Student: The target is a PRELI/MSF1 domain-containing protein from Heteroderinae, possibly just one domain of it: MRFQLPEHIFEYSLADVVSVFYNRYPNSFAKHNISEDVLWREVTDDRIVTKKLIVKKGSGFINKLPKWISGQTNIQFMPTLEESIFCRRTHKLVSYTRNIAGKHLVNMSERCTYRELPSAHTAVERQLEVVANCRFHSLVDKVLMLAFRKTMVNTVRGYNEKLVERFGPPLKTATDNRWKSSEQVRMEKNTA

The starting binder is a nanobody: QVQLVESGGGLVQPGGSLRLSCAASGSFFSLSVMGWYRQAPGKQRELVAHINSRGRTKYADSVKGRFTISRDNAKNTVYLQMNSLKPEDTAVYYCNEELGGDLRSGELSTSGIQSWGQGTQVTVSS

Computed backbone of the complex, before any changes:
Amino acid sequence: MRFQLPEHIFEYSLADVVSVFYNRYPNSFAKHNISEDVLWREVTDDRIVTKKLIVKKGSGFINKLPKWISGQTNIQFMPTLEESIFCRRTHKLVSYTRNIAGKHLVNMSERCTYRELPSAHTAVERQLEVVANCRFHSLVDKVLMLAFRKTMVNTVRGYNEKLVERFGPPLKTATDNRWKSSEQVRMEKNTA
Amino acid sequence: QVQLVESGGGLVQPGGSLRLSCAASGSFFSLSVMGWYRQAPGKQRELVAHINSRGRTKYADSVKGRFTISRDNAKNTVYLQMNSLKPEDTAVYYCNEELGGDLRSGELSTSGIQSWGQGTQVTVSS
Repeated sequence: MRFQLPEHIFEYSLADVVSVFYNRYPNSFAKHNISEDVLWREVTDDRIVTKKLIVKKGSGFINKLPKWISGQTNIQFMPTLEESIFCRRTHKLVSYTRNIAGKHLVNMSERCTYRELPSAHTAVERQLEVVANCRFHSLVDKVLMLAFRKTMVNTVRGYNEKLVERFGPPLKTATDNRWKSSEQVRMEKNTA
Repeated sequence: QVQLVESGGGLVQPGGSLRLSCAASGSFFSLSVMGWYRQAPGKQRELVAHINSRGRTKYADSVKGRFTISRDNAKNTVYLQMNSLKPEDTAVYYCNEELGGDLRSGELSTSGIQSWGQGTQVTVSS
């Protein structure tokens, strides 16, 4: 079953967003992430191809299922495989994220596409695919979709935390920026 | 592949100035934190200064007020202006490019995409 999640707009350029992509962790909204390991990376003139192993503490999505569906588990760590491609010619970043553990219950994969927008903004388009391999697969699909939506809110918040840390708050439109006093700019930095 | 070529090192008297340059090729320069690191004989490599893609900077305490890092994204080049040089500034200076770098850490990362230059010798002595 495939879901198109709500699109998110970052008020940062694609260059800013892509630079953060490679070092998104740790952050305040991804406290369960224990490790992030680059398994393989290739950098050519046109593109960056990366394969990452991200390990989270706990049972991840298995904890969102009723126990009579998931059964007893002793999973203390949840590995996820992320593959990504940035191409400077197309100005797009695409990532594929999938579970490695718990495949007897469900196969989950996410495709994210980051694209440049006018005004130095970045759109993230997200698709989730859920294939339940257990009884009551329709219920499992719905439960995981709702849990995944909540996780995506935290993912966006963690991403924005990194963007602000690295680049400061988003720049205002040209109509706001051209006449600001030094005092007004200082106050806006303090409130961001 | 990414290549970083440093230049501008040399011998200078105390109180003198040097400007280091690092030209990048085959890199994603505009996405990267650029940095200067140095290593004196028998010591660990340490951060001198780094600069993000938007031009925000961070300096080691030992060089604040004396050294200035800058970048020219059109030329894929990063600079280190070193003023009021002291004998303790004597080291090999290395250019670093880090994709996904973060100015707040200030230290070498093992998790990012890092590229290093060959280094340029700076010697400050009478």

Where does it sit?

Tutor: On a surface of helices, strands and loops, where the target's hydrophobic Y22, I48, F86 and F167 lie among charged residues such as D16, R41 and E165. Numbering runs sequentially along each chain, without an antibody scheme. Every structure, gain, loss and neutral effect here is a computational estimate, not a measurement.

Student: The first step is D102I in the binder's CDR3. The aspartate forms a salt bridge with target K162 but lies near the like-charged E165. What happens?

Tutor: It is predicted to be severely damaging relative to the incumbent, meaning the best design so far. No reliable pose emerges. Losing the salt bridge may outweigh any relief from repulsion.

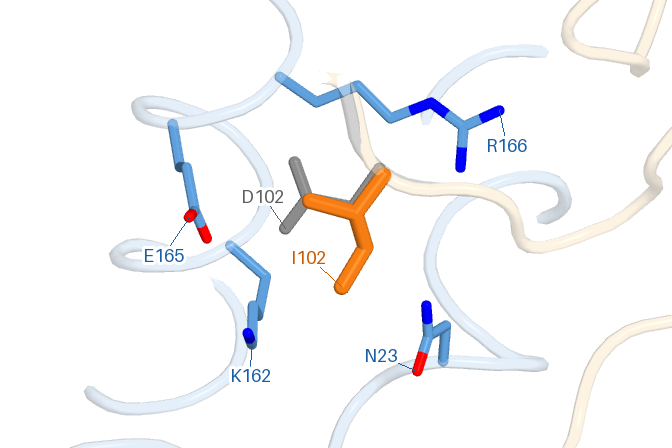
D102I near target N23, K162, E165 and R166, with the old side chain gray, the new one orange and target residues blue. Dashes in these pictures mark polar contacts in a single prediction; only those that persist from model to model count as bonds in the text.

Student: What about G26A in CDR1, where glycine only grazes target D45?

Tutor: That is predicted to be neutral, so the incumbent stays. Alanine's contact with D45 is just as faint.

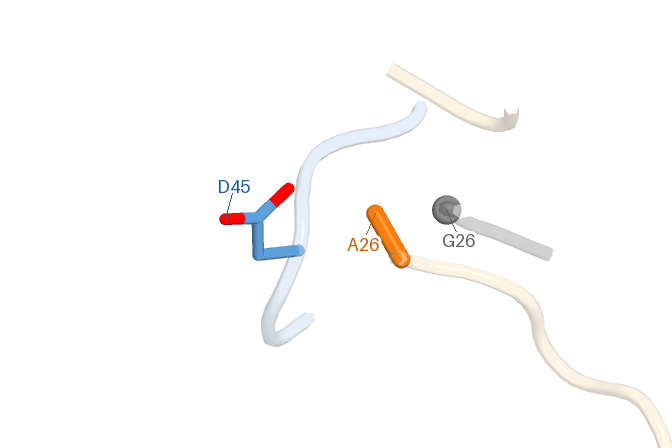
G26A beside target D45.

Student: R54 in CDR2 pairs its charge with target D16 and rests against F167. How does R54S fare?

Tutor: It comes out far behind in the prediction, without a dependable placement. Serine is uncharged and probably too short to replace either contact.

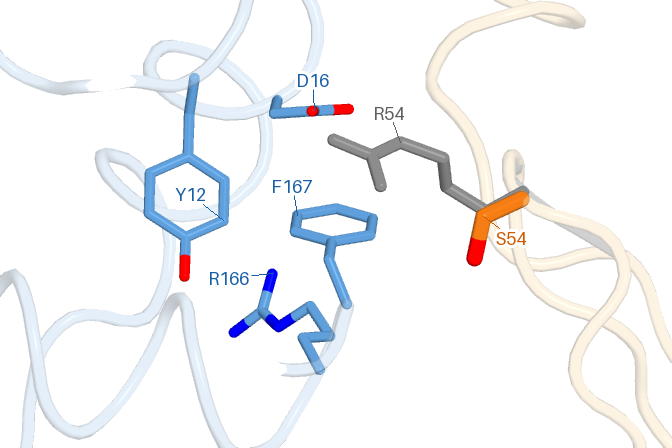
R54S overlaid on the incumbent's pose, with target Y12, D16, R166 and F167.

Student: And R54T, replacing the same partner of D16 and F167?

Tutor: This step is also predicted to be very harmful, and the pose is uncertain. Threonine's extra methyl apparently cannot substitute for arginine's reach and charge.

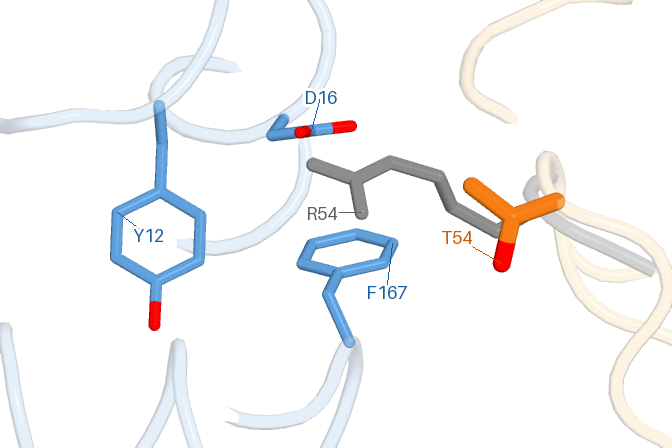
R54T overlaid on the incumbent's pose, with target Y12, D16 and F167.

Student: S111 in CDR3 brushes target N23, V38 and R41. What does S111T do?

Tutor: It is predicted to be advantageous and joins the incumbent. Threonine hydrogen-bonds to the target's Y22 backbone and nestles against E36, while the backbones of binder T111 and G112 bond to target R41. Binder S109 gains a hydrogen bond to target N23, though several to R166 disappear. The branched side chain may steady the loop in a better position.

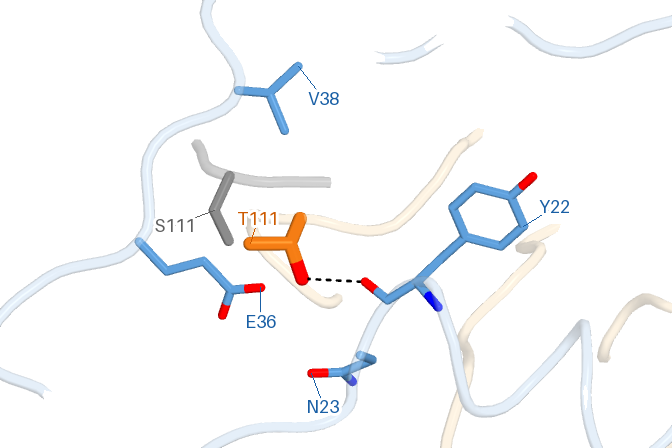
S111T among target Y22, N23, E36 and V38.

Student: How about S109Y, changing the CDR3 serine that now bonds to target N23?

Tutor: It comes out behind in the prediction. Tyrosine leans on N23 without the hydrogen bond, which suggests that a small polar group suits this amide better than a ring does.

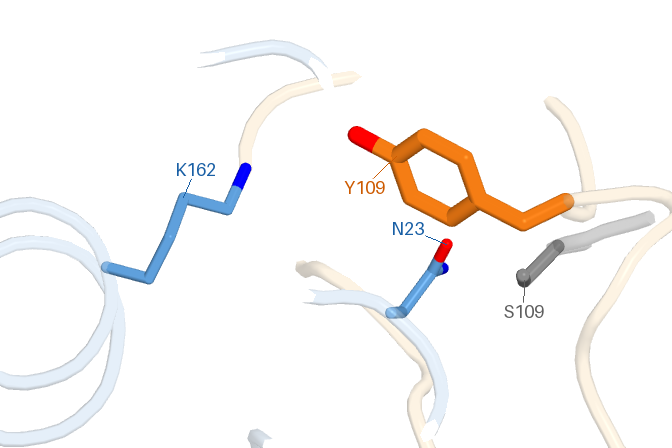
S109Y with target N23 and K162.

Student: L99 in CDR3 lies against target S19 and Y22. What follows from L99R?

Tutor: The edit is predicted to be strongly deleterious, leaving no trustworthy pose. A long, charged side chain probably fits poorly where leucine meets the aromatic surface.

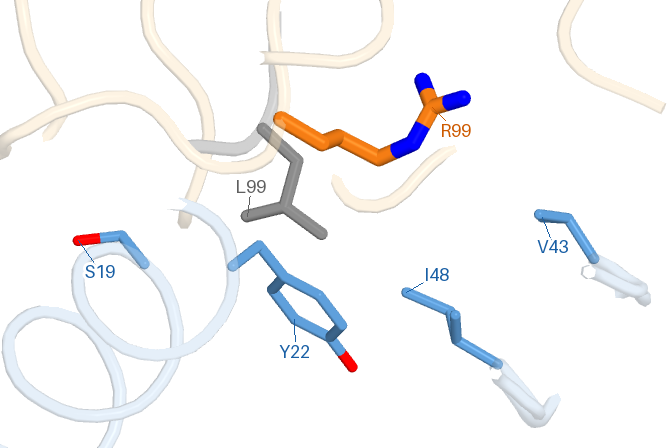
L99R overlaid on the incumbent's pose, with target S19, Y22, V43 and I48.

Student: Back at the arginine touching target D16 and F167, what about R54G?

Tutor: In the prediction it falls far behind. Glycine loses the salt bridge and scarcely reaches F167. Together with serine and threonine, it points to a need for length, positive charge or both.

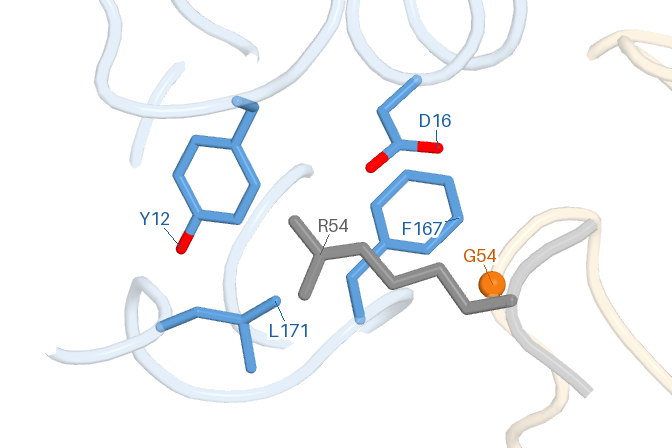
R54G with target Y12, D16, F167 and L171.

Student: R104 in CDR3 sits against target E165 and forms a salt bridge with it, close to the positive K162. What does R104E bring?

Tutor: This reversal is predicted to be beneficial, and the incumbent now carries it alongside S111T. Glutamate holds no steady target contact. Elsewhere, binder Q1 gains a hydrogen bond to target D45 and binder R54 gains one to the F167 backbone, while binder S109 loses its bond to N23. Relief of repulsion from K162 may contribute, but the contacts do not fully explain the result.

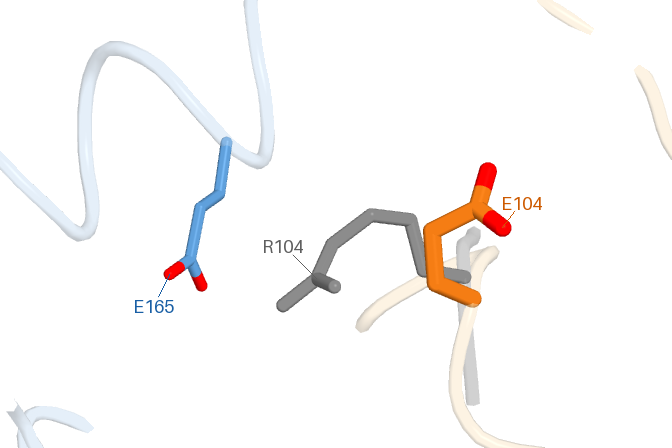
R104E with target E165.

Student: The next step is I113D in CDR3, where isoleucine contacts target Y22, R41 and I48. How does it compare?

Tutor: It is predicted to be highly damaging. Aspartate makes a salt bridge with R41 but gives up Y22 and I48, and binder T111 loses its bond to Y22. The charge pair seemingly cannot repay the lost hydrophobic packing.

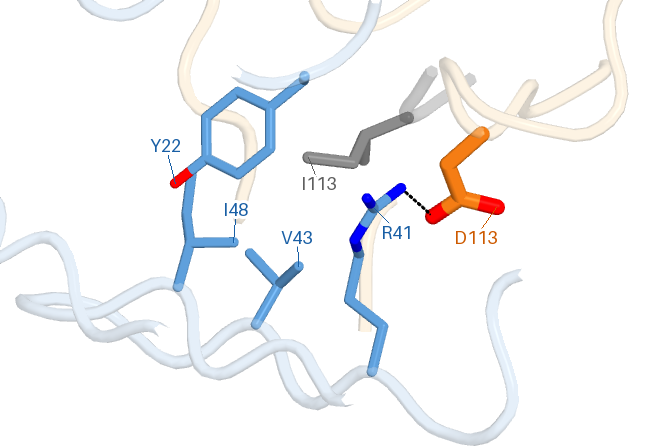
I113D among target Y22, R41, V43 and I48.

Student: L31 in CDR1 touches target A15 and F86. What about L31Q?

Tutor: Glutamine is predicted to be harmful. It keeps A15 but loses F86, probably because a polar amide is a poorer partner for that ring.

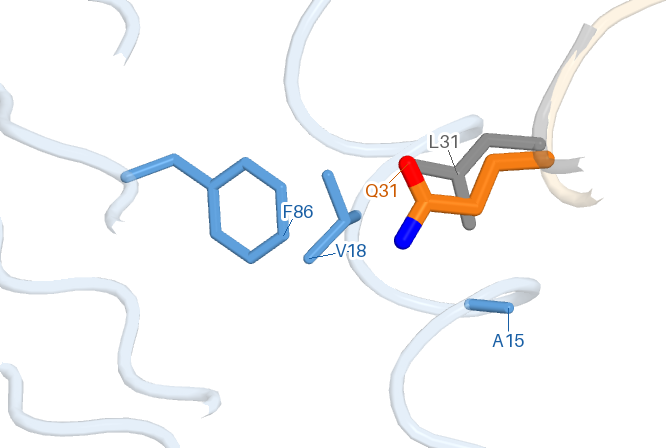
L31Q with target A15, V18 and F86.

Student: And L99F, at the leucine resting on target S19 and Y22?

Tutor: That comes out far behind in the prediction. Phenylalanine keeps both contacts and adds target V18 and I48, but binder I113 loses Y22. The ring may crowd its neighbor, and like arginine it may simply be too large here.

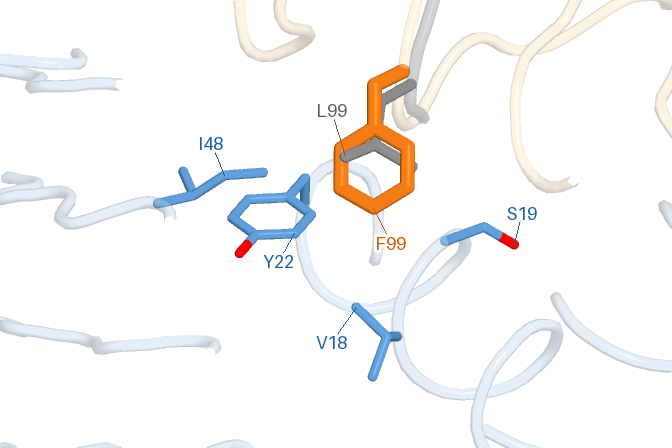
L99F among target V18, S19, Y22 and I48.

Student: S53 in CDR2 makes only glancing contact with target D16 and F167. How does S53Y do?

Tutor: It is predicted to be severely deleterious, and the binder cannot be placed with confidence. Perhaps there is no room for a ring beside binder R54.

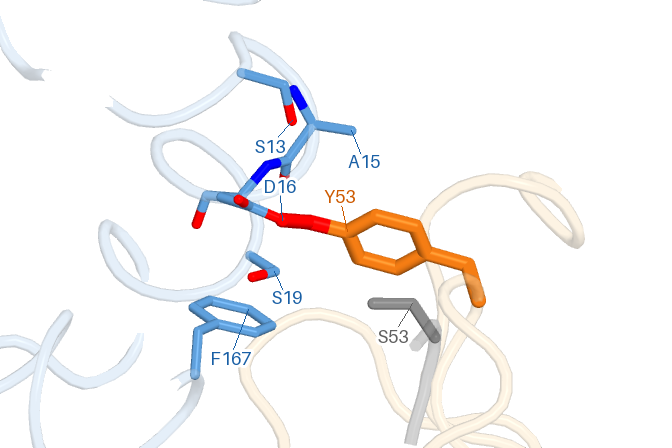
S53Y overlaid on the incumbent's pose, with target S13, A15, D16, S19 and F167.

Student: Binder T111 hydrogen-bonds to target Y22 and R41 and touches E36 and V38. What happens with T111Y?

Tutor: The prediction puts this step far behind. Tyrosine retains E36 and the backbone bond to R41 but loses V38 and the Y22 bond, and binder I113 also parts from Y22. Threonine seems to fill a space that serine underfills and tyrosine overfills.

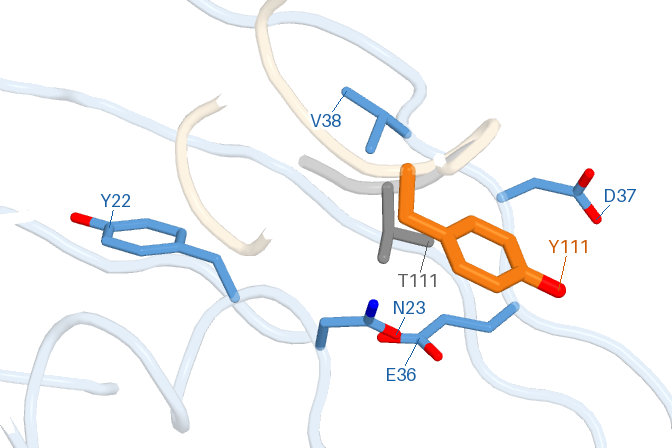
T111Y with target Y22, N23, E36, D37 and V38.

Student: What about G26K, where the CDR1 glycine skims target D45 and R88?

Tutor: It is predicted to be tolerated, with no clear change, so the incumbent stands. Lysine lies against D45 without forming a salt bridge. As with alanine, the position appears to contribute little.

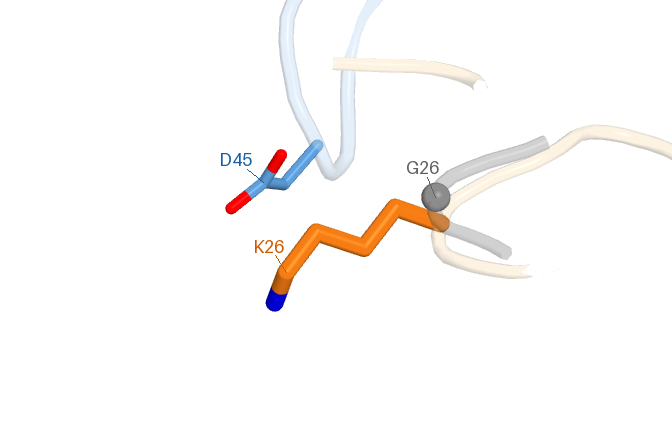
G26K beside target D45.

Student: Which design is best overall?

Tutor: The one carrying S111T and R104E, which comes out far ahead of the start in the prediction and has a confidently modelled interface: QVQLVESGGGLVQPGGSLRLSCAASGSFFSLSVMGWYRQAPGKQRELVAHINSRGRTKYADSVKGRFTISRDNAKNTVYLQMNSLKPEDTAVYYCNEELGGDLESGELSTTGIQSWGQGTQVTVSS

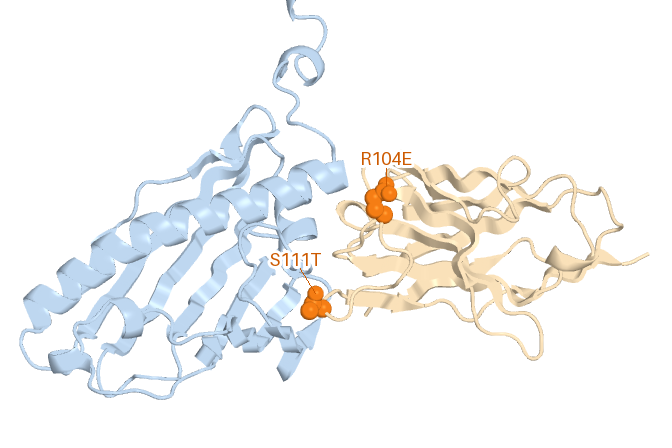
The whole final complex, with the target pale blue, the binder pale orange and the side chains changed by S111T and R104E as orange spheres.

Student: So what does this target want from a binder?

Tutor: The predictions favor medium-sized aliphatic side chains on its hydrophobic surface: binder L31 against target A15 and F86, L99 against S19 and Y22, and I113 against Y22, R41 and I48. They favor a long, positive residue at binder position 54, reaching target D16 and F167, and a compact threonine at 111, bonding to the target's Y22 backbone. Binder F28 also covers target I48 and F86, though no edit tests it.

Elsewhere on the binder, they prefer glutamate to arginine at 104 and aspartate to isoleucine at 102. The reasons are less clear, since neither forms a salt bridge in the final model. Position 26 accepts alanine or lysine without benefit. The predictions argue against shortening R54, putting polar or charged groups at 31, 99 or 113, and introducing aromatic bulk at 53, 99, 109 or 111, even when an edit adds a contact or a salt bridge.